The target is a cold-shock domain (CSD) protein from Hyphomicrobiales: MTVTGTVAWLDLTKQFGFVALSNGYGDAFLHMSVLKEAGYVWLPRGTKVRVRIEQERGKQRVAEVLEIDTSTARPGENEPIQRKPKT

The starting binder is a nanobody, numbered sequentially along its chain rather than by an antibody scheme: EVQLQASGGGLVQAGGSLRLSCAASRSIFNIPFLGWYRQAPGKQRELVASIIRDDITNYPDSVKGRFAISRDNAENTVYLQMNSLKPEDTAVYYCNTENPRGREFWGQGTQVTVSS

The site is an aromatic patch on the target's strands, made of Trp9, Phe16, Phe18, Phe29 and His31. Charged residues surround it, including Asp11, Lys14, Asp27, Arg57 and Lys59, and all three of the binder's CDR loops reach it. Every structure and outcome here is a model prediction, and experiments might show otherwise.

The first trial applies F29Y/G102D to the starting binder, our initial working design. Binder Phe29, in CDR1, lies against target Lys59 and hydrogen-bonds to it through the backbone, while Gly102, in CDR3, grazes target Trp9. The variant is predicted to associate less readily. It has no reliable pose, and neither swap can be blamed alone, though an acid at 102 may sit uncomfortably near target Asp11.

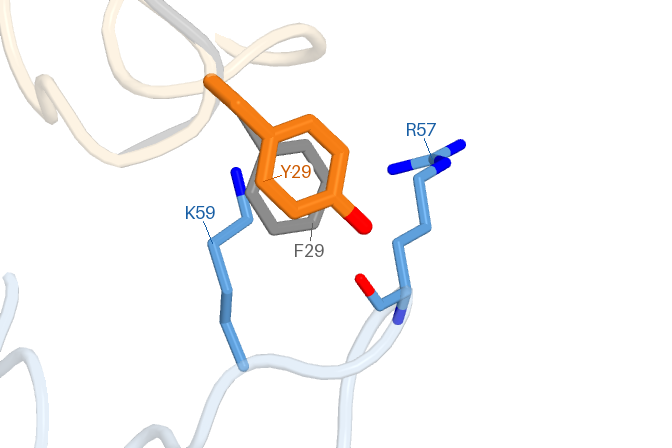
F29Y overlaid on the earlier pose near target Arg57 and Lys59, with the old side chain gray, the new one orange and target residues blue. These views use one predicted model apiece and draw its polar contacts as dashes; the text follows the consensus of the predictions, so the two can differ.

F33I replaces a CDR1 ring that rests on target Lys14 and Phe16. Think of it as a predicted downgrade to binding. The model cannot place the variant with confidence. Isoleucine is hydrophobic but lacks a flat face, which may be needed against a neighboring ring and a lysine chain.

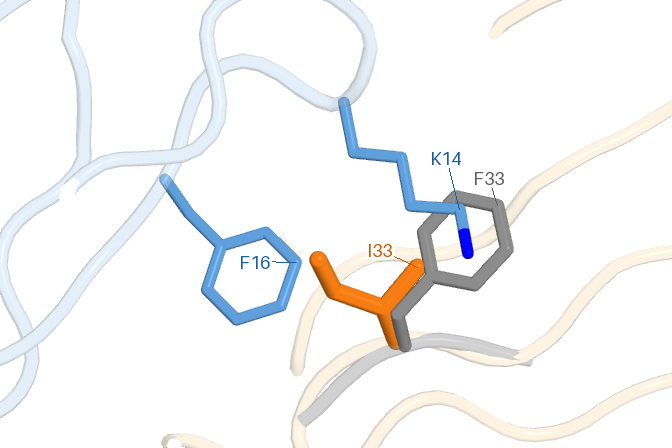
F33I overlaid on the earlier pose, beside target Lys14 and Phe16.

F33M puts a flexible side chain in place of that same ring against target Lys14 and Phe16. It likely loses to the working design on binding, again without a dependable pose. Even an adaptable hydrophobic chain seems a poor substitute for phenylalanine.

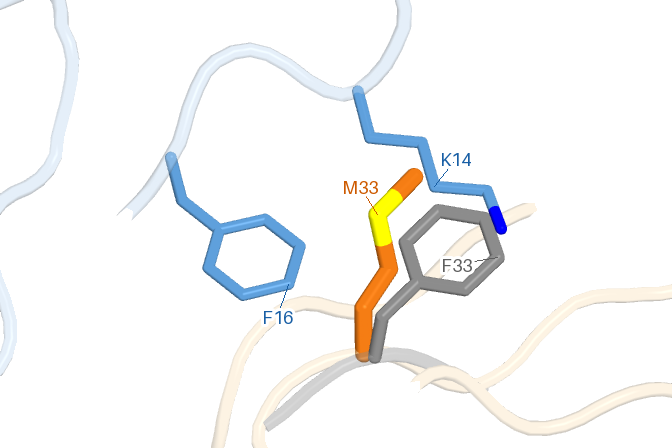
F33M overlaid on the earlier pose, beside target Lys14 and Phe16.

P32S/I56L changes Pro32 in CDR1, which nestles among target Phe16, Phe18 and Phe29, and Ile56 in CDR2, which touches target His31. Predicted affinity turns out lower. No clear binding mode emerges, and the pair cannot show which swap matters.

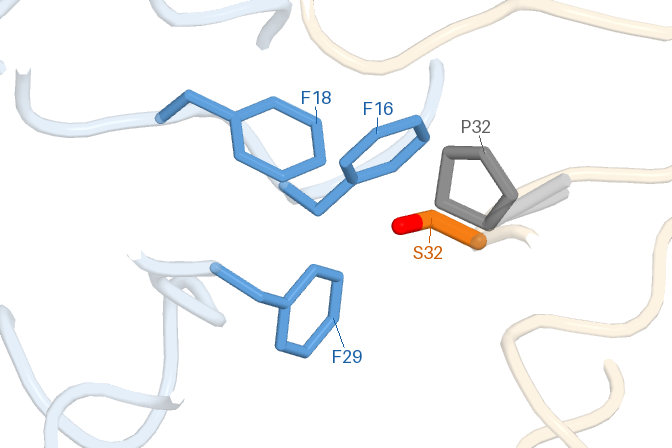
P32S with target Phe16, Phe18 and Phe29.

The next trial takes P32S alone, removing the proline from those three target phenylalanines. This variant is also expected to associate less readily, and its placement is uncertain. The serine is therefore enough to cause a loss, probably because it gives up both a nonpolar ring and a constraint on the loop's backbone.

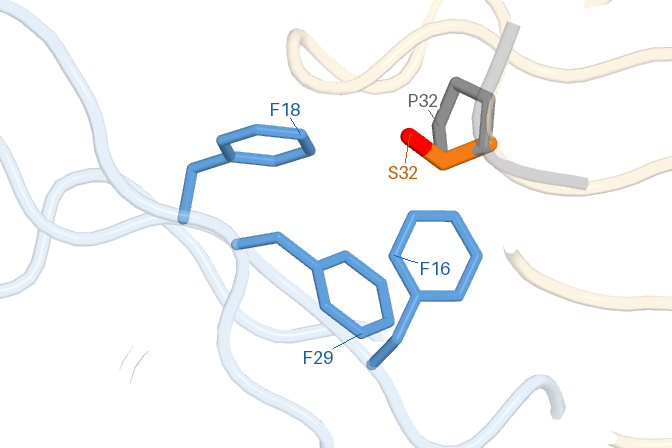
P32S overlaid on the earlier pose, among target Phe16, Phe18 and Phe29.

In D54L/N99E, the CDR2 residue being replaced, Asp54, forms salt bridges with target Arg57 and Lys59, while Asn99 in CDR3 only brushes target Trp9. The pair is a computed step down in binding, with no trustworthy pose. Leaving two positive charges without their partner is a plausible cause, but the added glutamate could contribute.

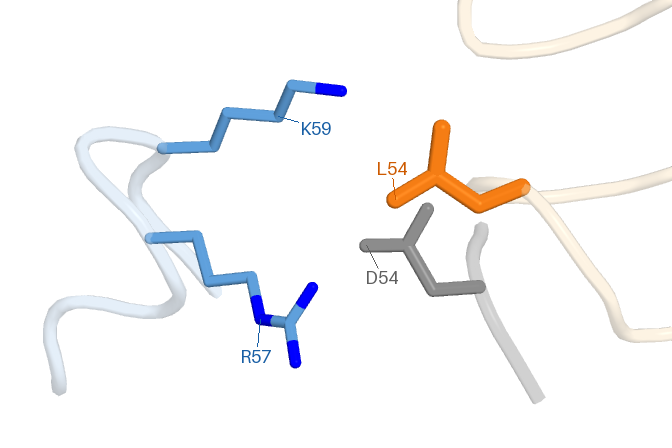
D54L with target Arg57 and Lys59.

E104D shortens a CDR3 acid that pairs with target Lys14 and lies near target Asp11. The working design likely wins this comparison, and the variant finds no convincing pose. Since the charge is preserved, reach may be what the salt bridge lacks.

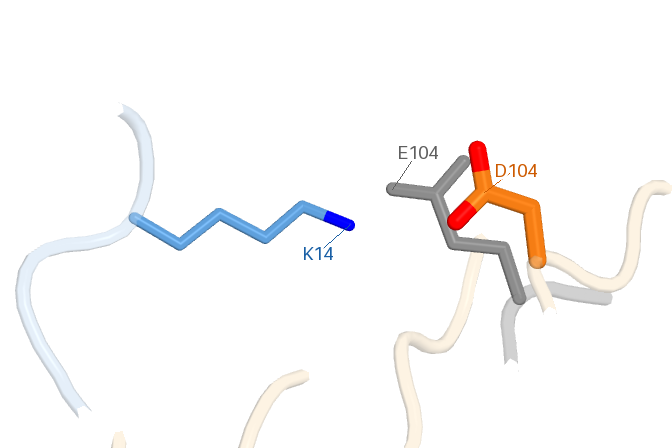
E104D overlaid on the earlier pose, beside target Lys14.

P32I/D54N alters both the proline on the target's three phenylalanines and the acid between target Arg57 and Lys59. Modelled affinity comes out lower, and the complex is poorly defined. Isoleucine changes the shape at 32 and asparagine removes the charge at 54, so either could be responsible.

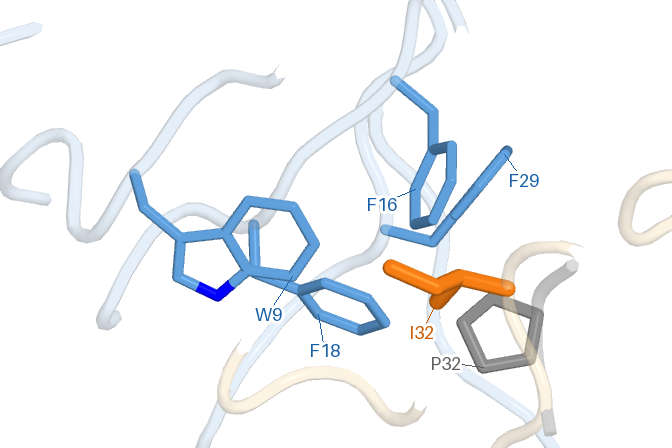
P32I overlaid on the earlier pose, with target Trp9, Phe16, Phe18 and Phe29.

R53G/P100I touches two loops. Arg53, in CDR2, lies on target Phe29 and Lys59, despite sharing the lysine's charge. Pro100, in CDR3, contacts target Phe18 and makes a backbone hydrogen bond to target Trp9. The variant is predicted to associate less readily and has no settled pose. Glycine presumably leaves a gap at 53, but its effect cannot be separated from the isoleucine's.

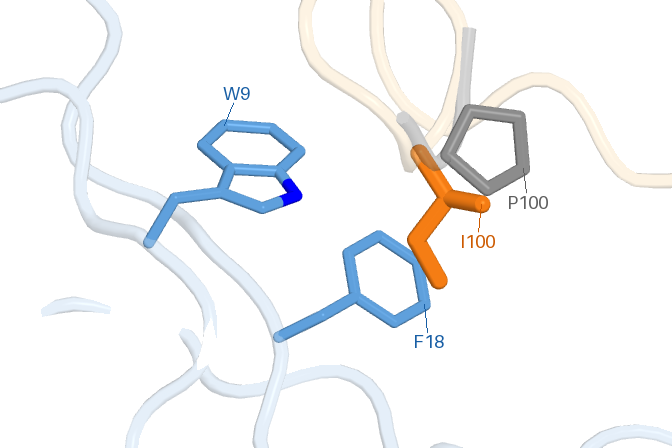
P100I overlaid on the earlier pose, with target Trp9 and Phe18.

R53Y offers a ring in place of the arginine on target Phe29 and Lys59. Think of it as a neutral swap for predicted binding; it is not carried forward. Tyrosine keeps both contacts and removes the like-charge pairing, and binder Asp55 gains a salt bridge to target Arg61. However, binder Asp54 loses its bridge to Lys59, and binder Pro32 and Ile52 lose contact with target Phe29 and His31, respectively. The gains and losses may simply cancel.

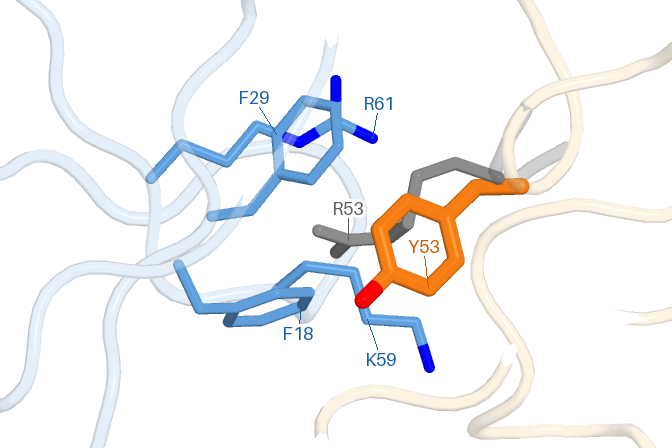
R53Y with target Phe18, Phe29, Lys59 and Arg61, the old binder overlaid on the new pose.

I56N/P100R replaces the isoleucine on target His31 and the proline beside target Trp9 and Phe18. It likely wins on binding and becomes the working design. Arg100 keeps the backbone bond to Trp9 and the contact with Phe18, and adds a salt bridge to target Asp27. Asn56 only skims His31, binder Ile52 leaves that histidine, and binder Glu104 no longer sits close to target Asp11. The new salt bridge is an attractive explanation, although neither swap is tested alone.

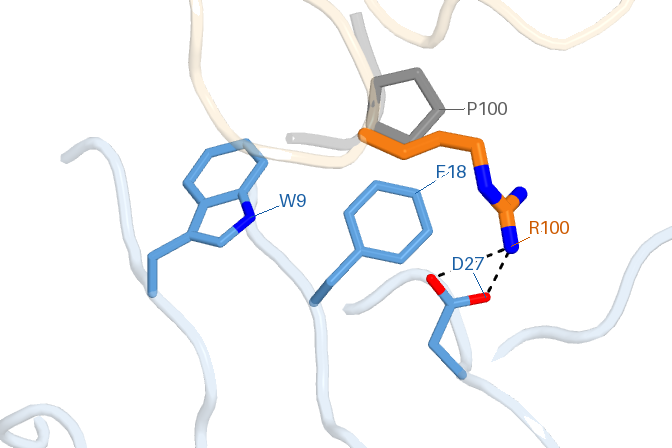
P100R with target Trp9, Phe18 and Asp27.

On this new background, P32V substitutes a small branched side chain for the proline on target Phe16, Phe18 and Phe29. Predicted affinity turns out far lower. Valine touches all three rings, so those contacts do not explain the drop. In CDR2, Asp54 stops resting on target Arg57 and Asp55 approaches the like-charged target Glu56, while framework Arg71 moves away from target Lys59. Proline may help set how the loops sit.

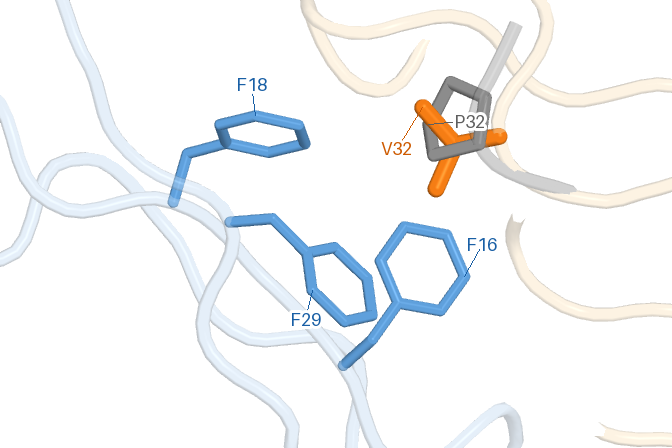
P32V with target Phe16, Phe18 and Phe29.

F33W/G102R enlarges the ring on target Lys14 and Phe16 and gives a long basic side chain to the glycine that grazes target Trp9. The variant is expected to associate much less readily, and no credible pose results. Tryptophan may crowd its neighbors, but this trial alone cannot assign the loss.

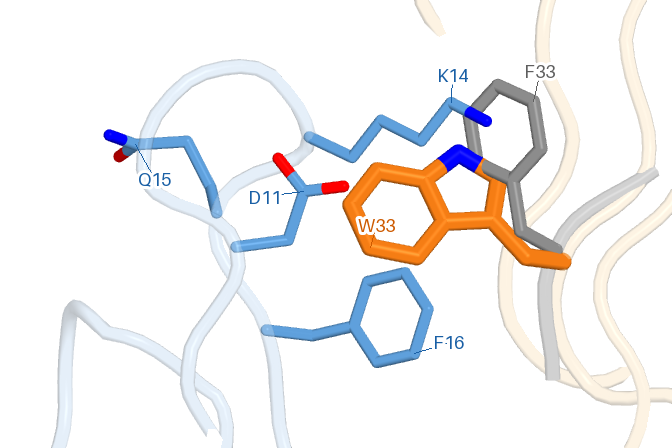
F33W overlaid on the earlier pose, with target Asp11, Lys14, Gln15 and Phe16.

N30D/G102R combines the same swap beside target Trp9 with one at Asn30, a CDR1 residue in marginal contact with target Lys59. It amounts to a large predicted downgrade, also without a reliable pose. An acid near a lysine might seem favorable, and the contacts offer no explanation.

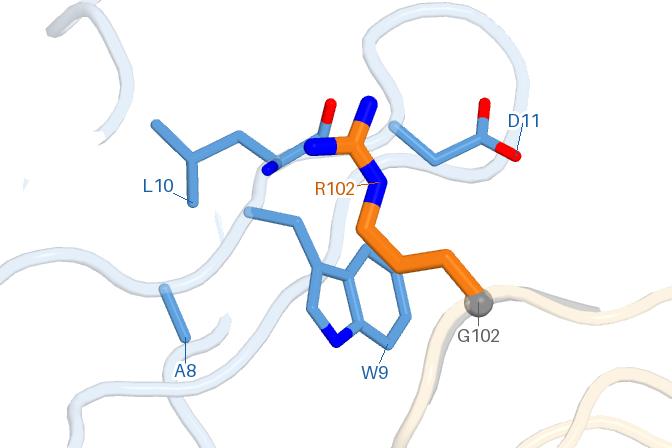
G102R overlaid on the earlier pose, with target Ala8, Trp9, Leu10 and Asp11.

F33T trades the ring on target Lys14 and Phe16 for a small polar side chain. It likely loses on binding by a wide margin, and the model cannot position it. As with isoleucine and methionine, the missing aromatic face is a reasonable suspect.

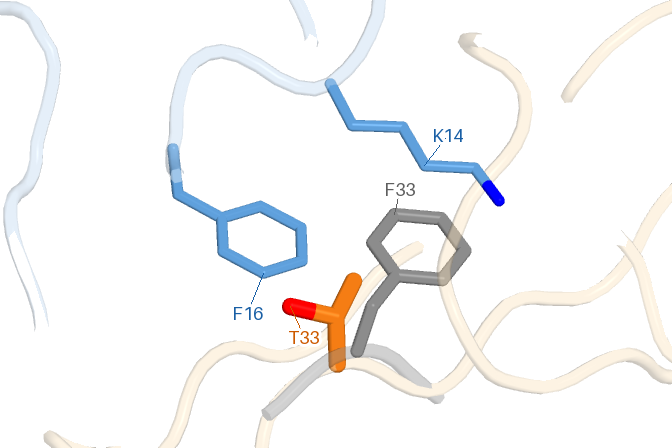
F33T overlaid on the earlier pose, beside target Lys14 and Phe16.

E98D trims a CDR3 glutamate that salt-bridges target Lys14 and, in the starting complex, lies against target Trp9 and Phe16, near Asp11. Computed affinity falls sharply, leaving the pose uncertain. This echoes E104D and suggests that both acids need their full length to serve Lys14.

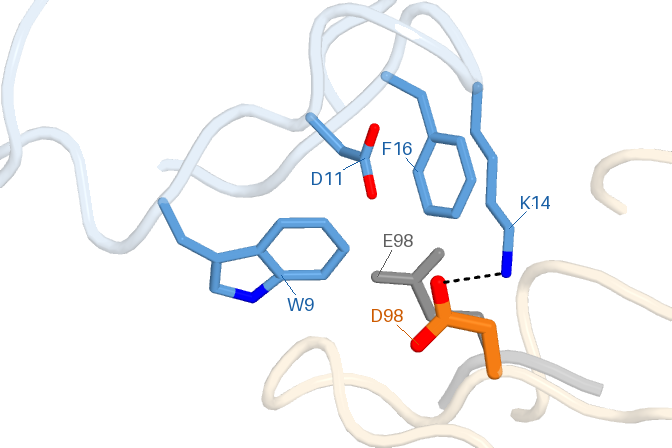
E98D with target Trp9, Asp11, Lys14 and Phe16.

F33L/I52R changes the ring on target Lys14 and Phe16 along with Ile52, a CDR2 residue lying on target Phe16 and Phe29. The variant is predicted to associate far less readily, with no well-defined complex. Losing the ring and pushing a charge into the nonpolar center could each account for that.

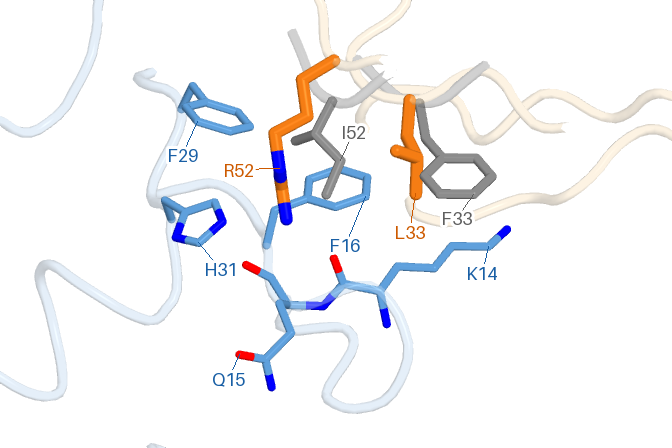
F33L/I52R overlaid on the earlier pose, with target Lys14, Gln15, Phe16, Phe29 and His31.

G102R on its own replaces the glycine that just reaches target Trp9. Think of it as a large predicted upgrade to binding, and it becomes the working design. Arg102 lies against target Trp9 and Asp11 and forms a salt bridge with the latter. Arginine suits such a spot, since it can cover a ring while pairing with an acid. That apparently outweighs the lost contacts of binder Pro32 with target Phe29, binder Glu98 with Trp9, and binder Asn96 with target Lys14. It also implicates F33W and N30D in the earlier paired losses, at least in combination with this arginine.

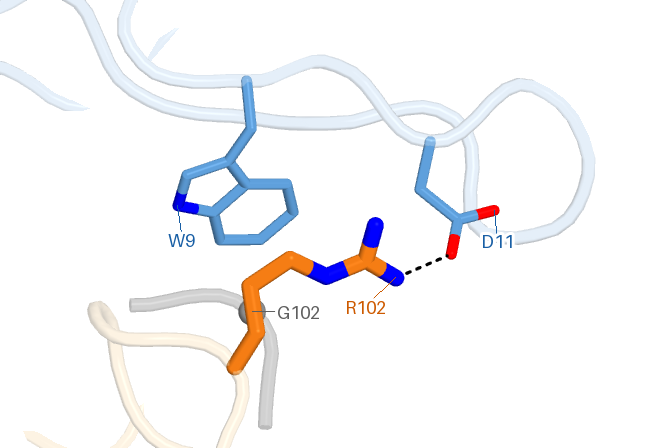
G102R with target Trp9 and Asp11.

F29Y/R100I adds a hydroxyl to the binder ring on target Lys59 and removes the arginine that engages target Trp9, Phe18 and Asp27. Against the working design it likely loses heavily, and it has no dependable pose. Isoleucine cannot keep the Asp27 salt bridge, but F29Y also appeared in an earlier losing pair, so the cause stays unresolved.

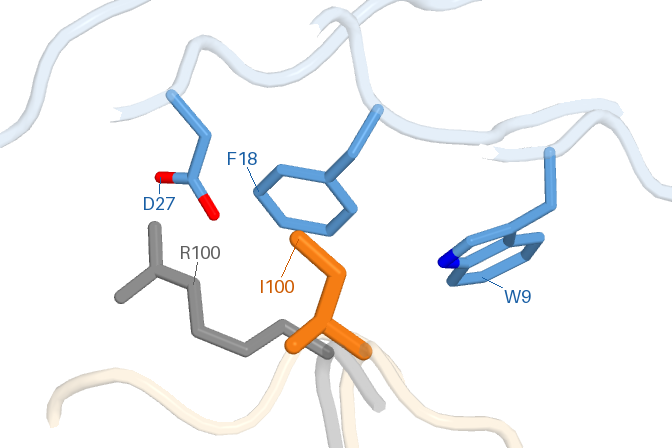
R100I overlaid on the earlier pose, with target Trp9, Phe18 and Asp27.

The best design carries I56N/P100R/G102R and is predicted to bind far better than the start, with moderate confidence in its interface: EVQLQASGGGLVQAGGSLRLSCAASRSIFNIPFLGWYRQAPGKQRELVASIIRDDNTNYPDSVKGRFAISRDNAENTVYLQMNSLKPEDTAVYYCNTENRRRREFWGQGTQVTVSS

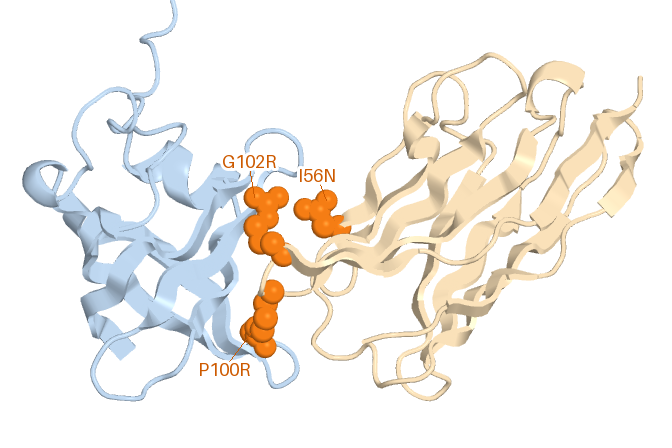
The whole final complex, with the target pale blue, the binder pale orange and the I56N/P100R/G102R side chains as orange spheres.

The predictions favor a binder that covers the target's aromatic patch with closely fitting nonpolar residues and matches the charges around it. At the center, that means binder Pro32 on target Phe16 and Phe18, Phe33 on target Lys14 and Phe16, and Ile52 on target Phe16 and Phe29. Binder Phe29 rests on target Lys59, position 53 accepts arginine or tyrosine, and Asn56 hydrogen-bonds to target His31 in the final model.

Around the edge, the predictions favor arginine at binder 102 for target Trp9 and Asp11, the best-supported gain, and probably at 100 for target Asp27. They favor full-length glutamates at 98 and 104 for target Lys14, and aspartates at 54 and 55 facing target Arg57, with Asp54 also reaching Lys59. They argue against replacing Pro32 or Phe33 and against shortening either glutamate. Removing the charge at 54, or adding one at 30 or 52, also looks unfavorable, though that evidence comes only from paired swaps.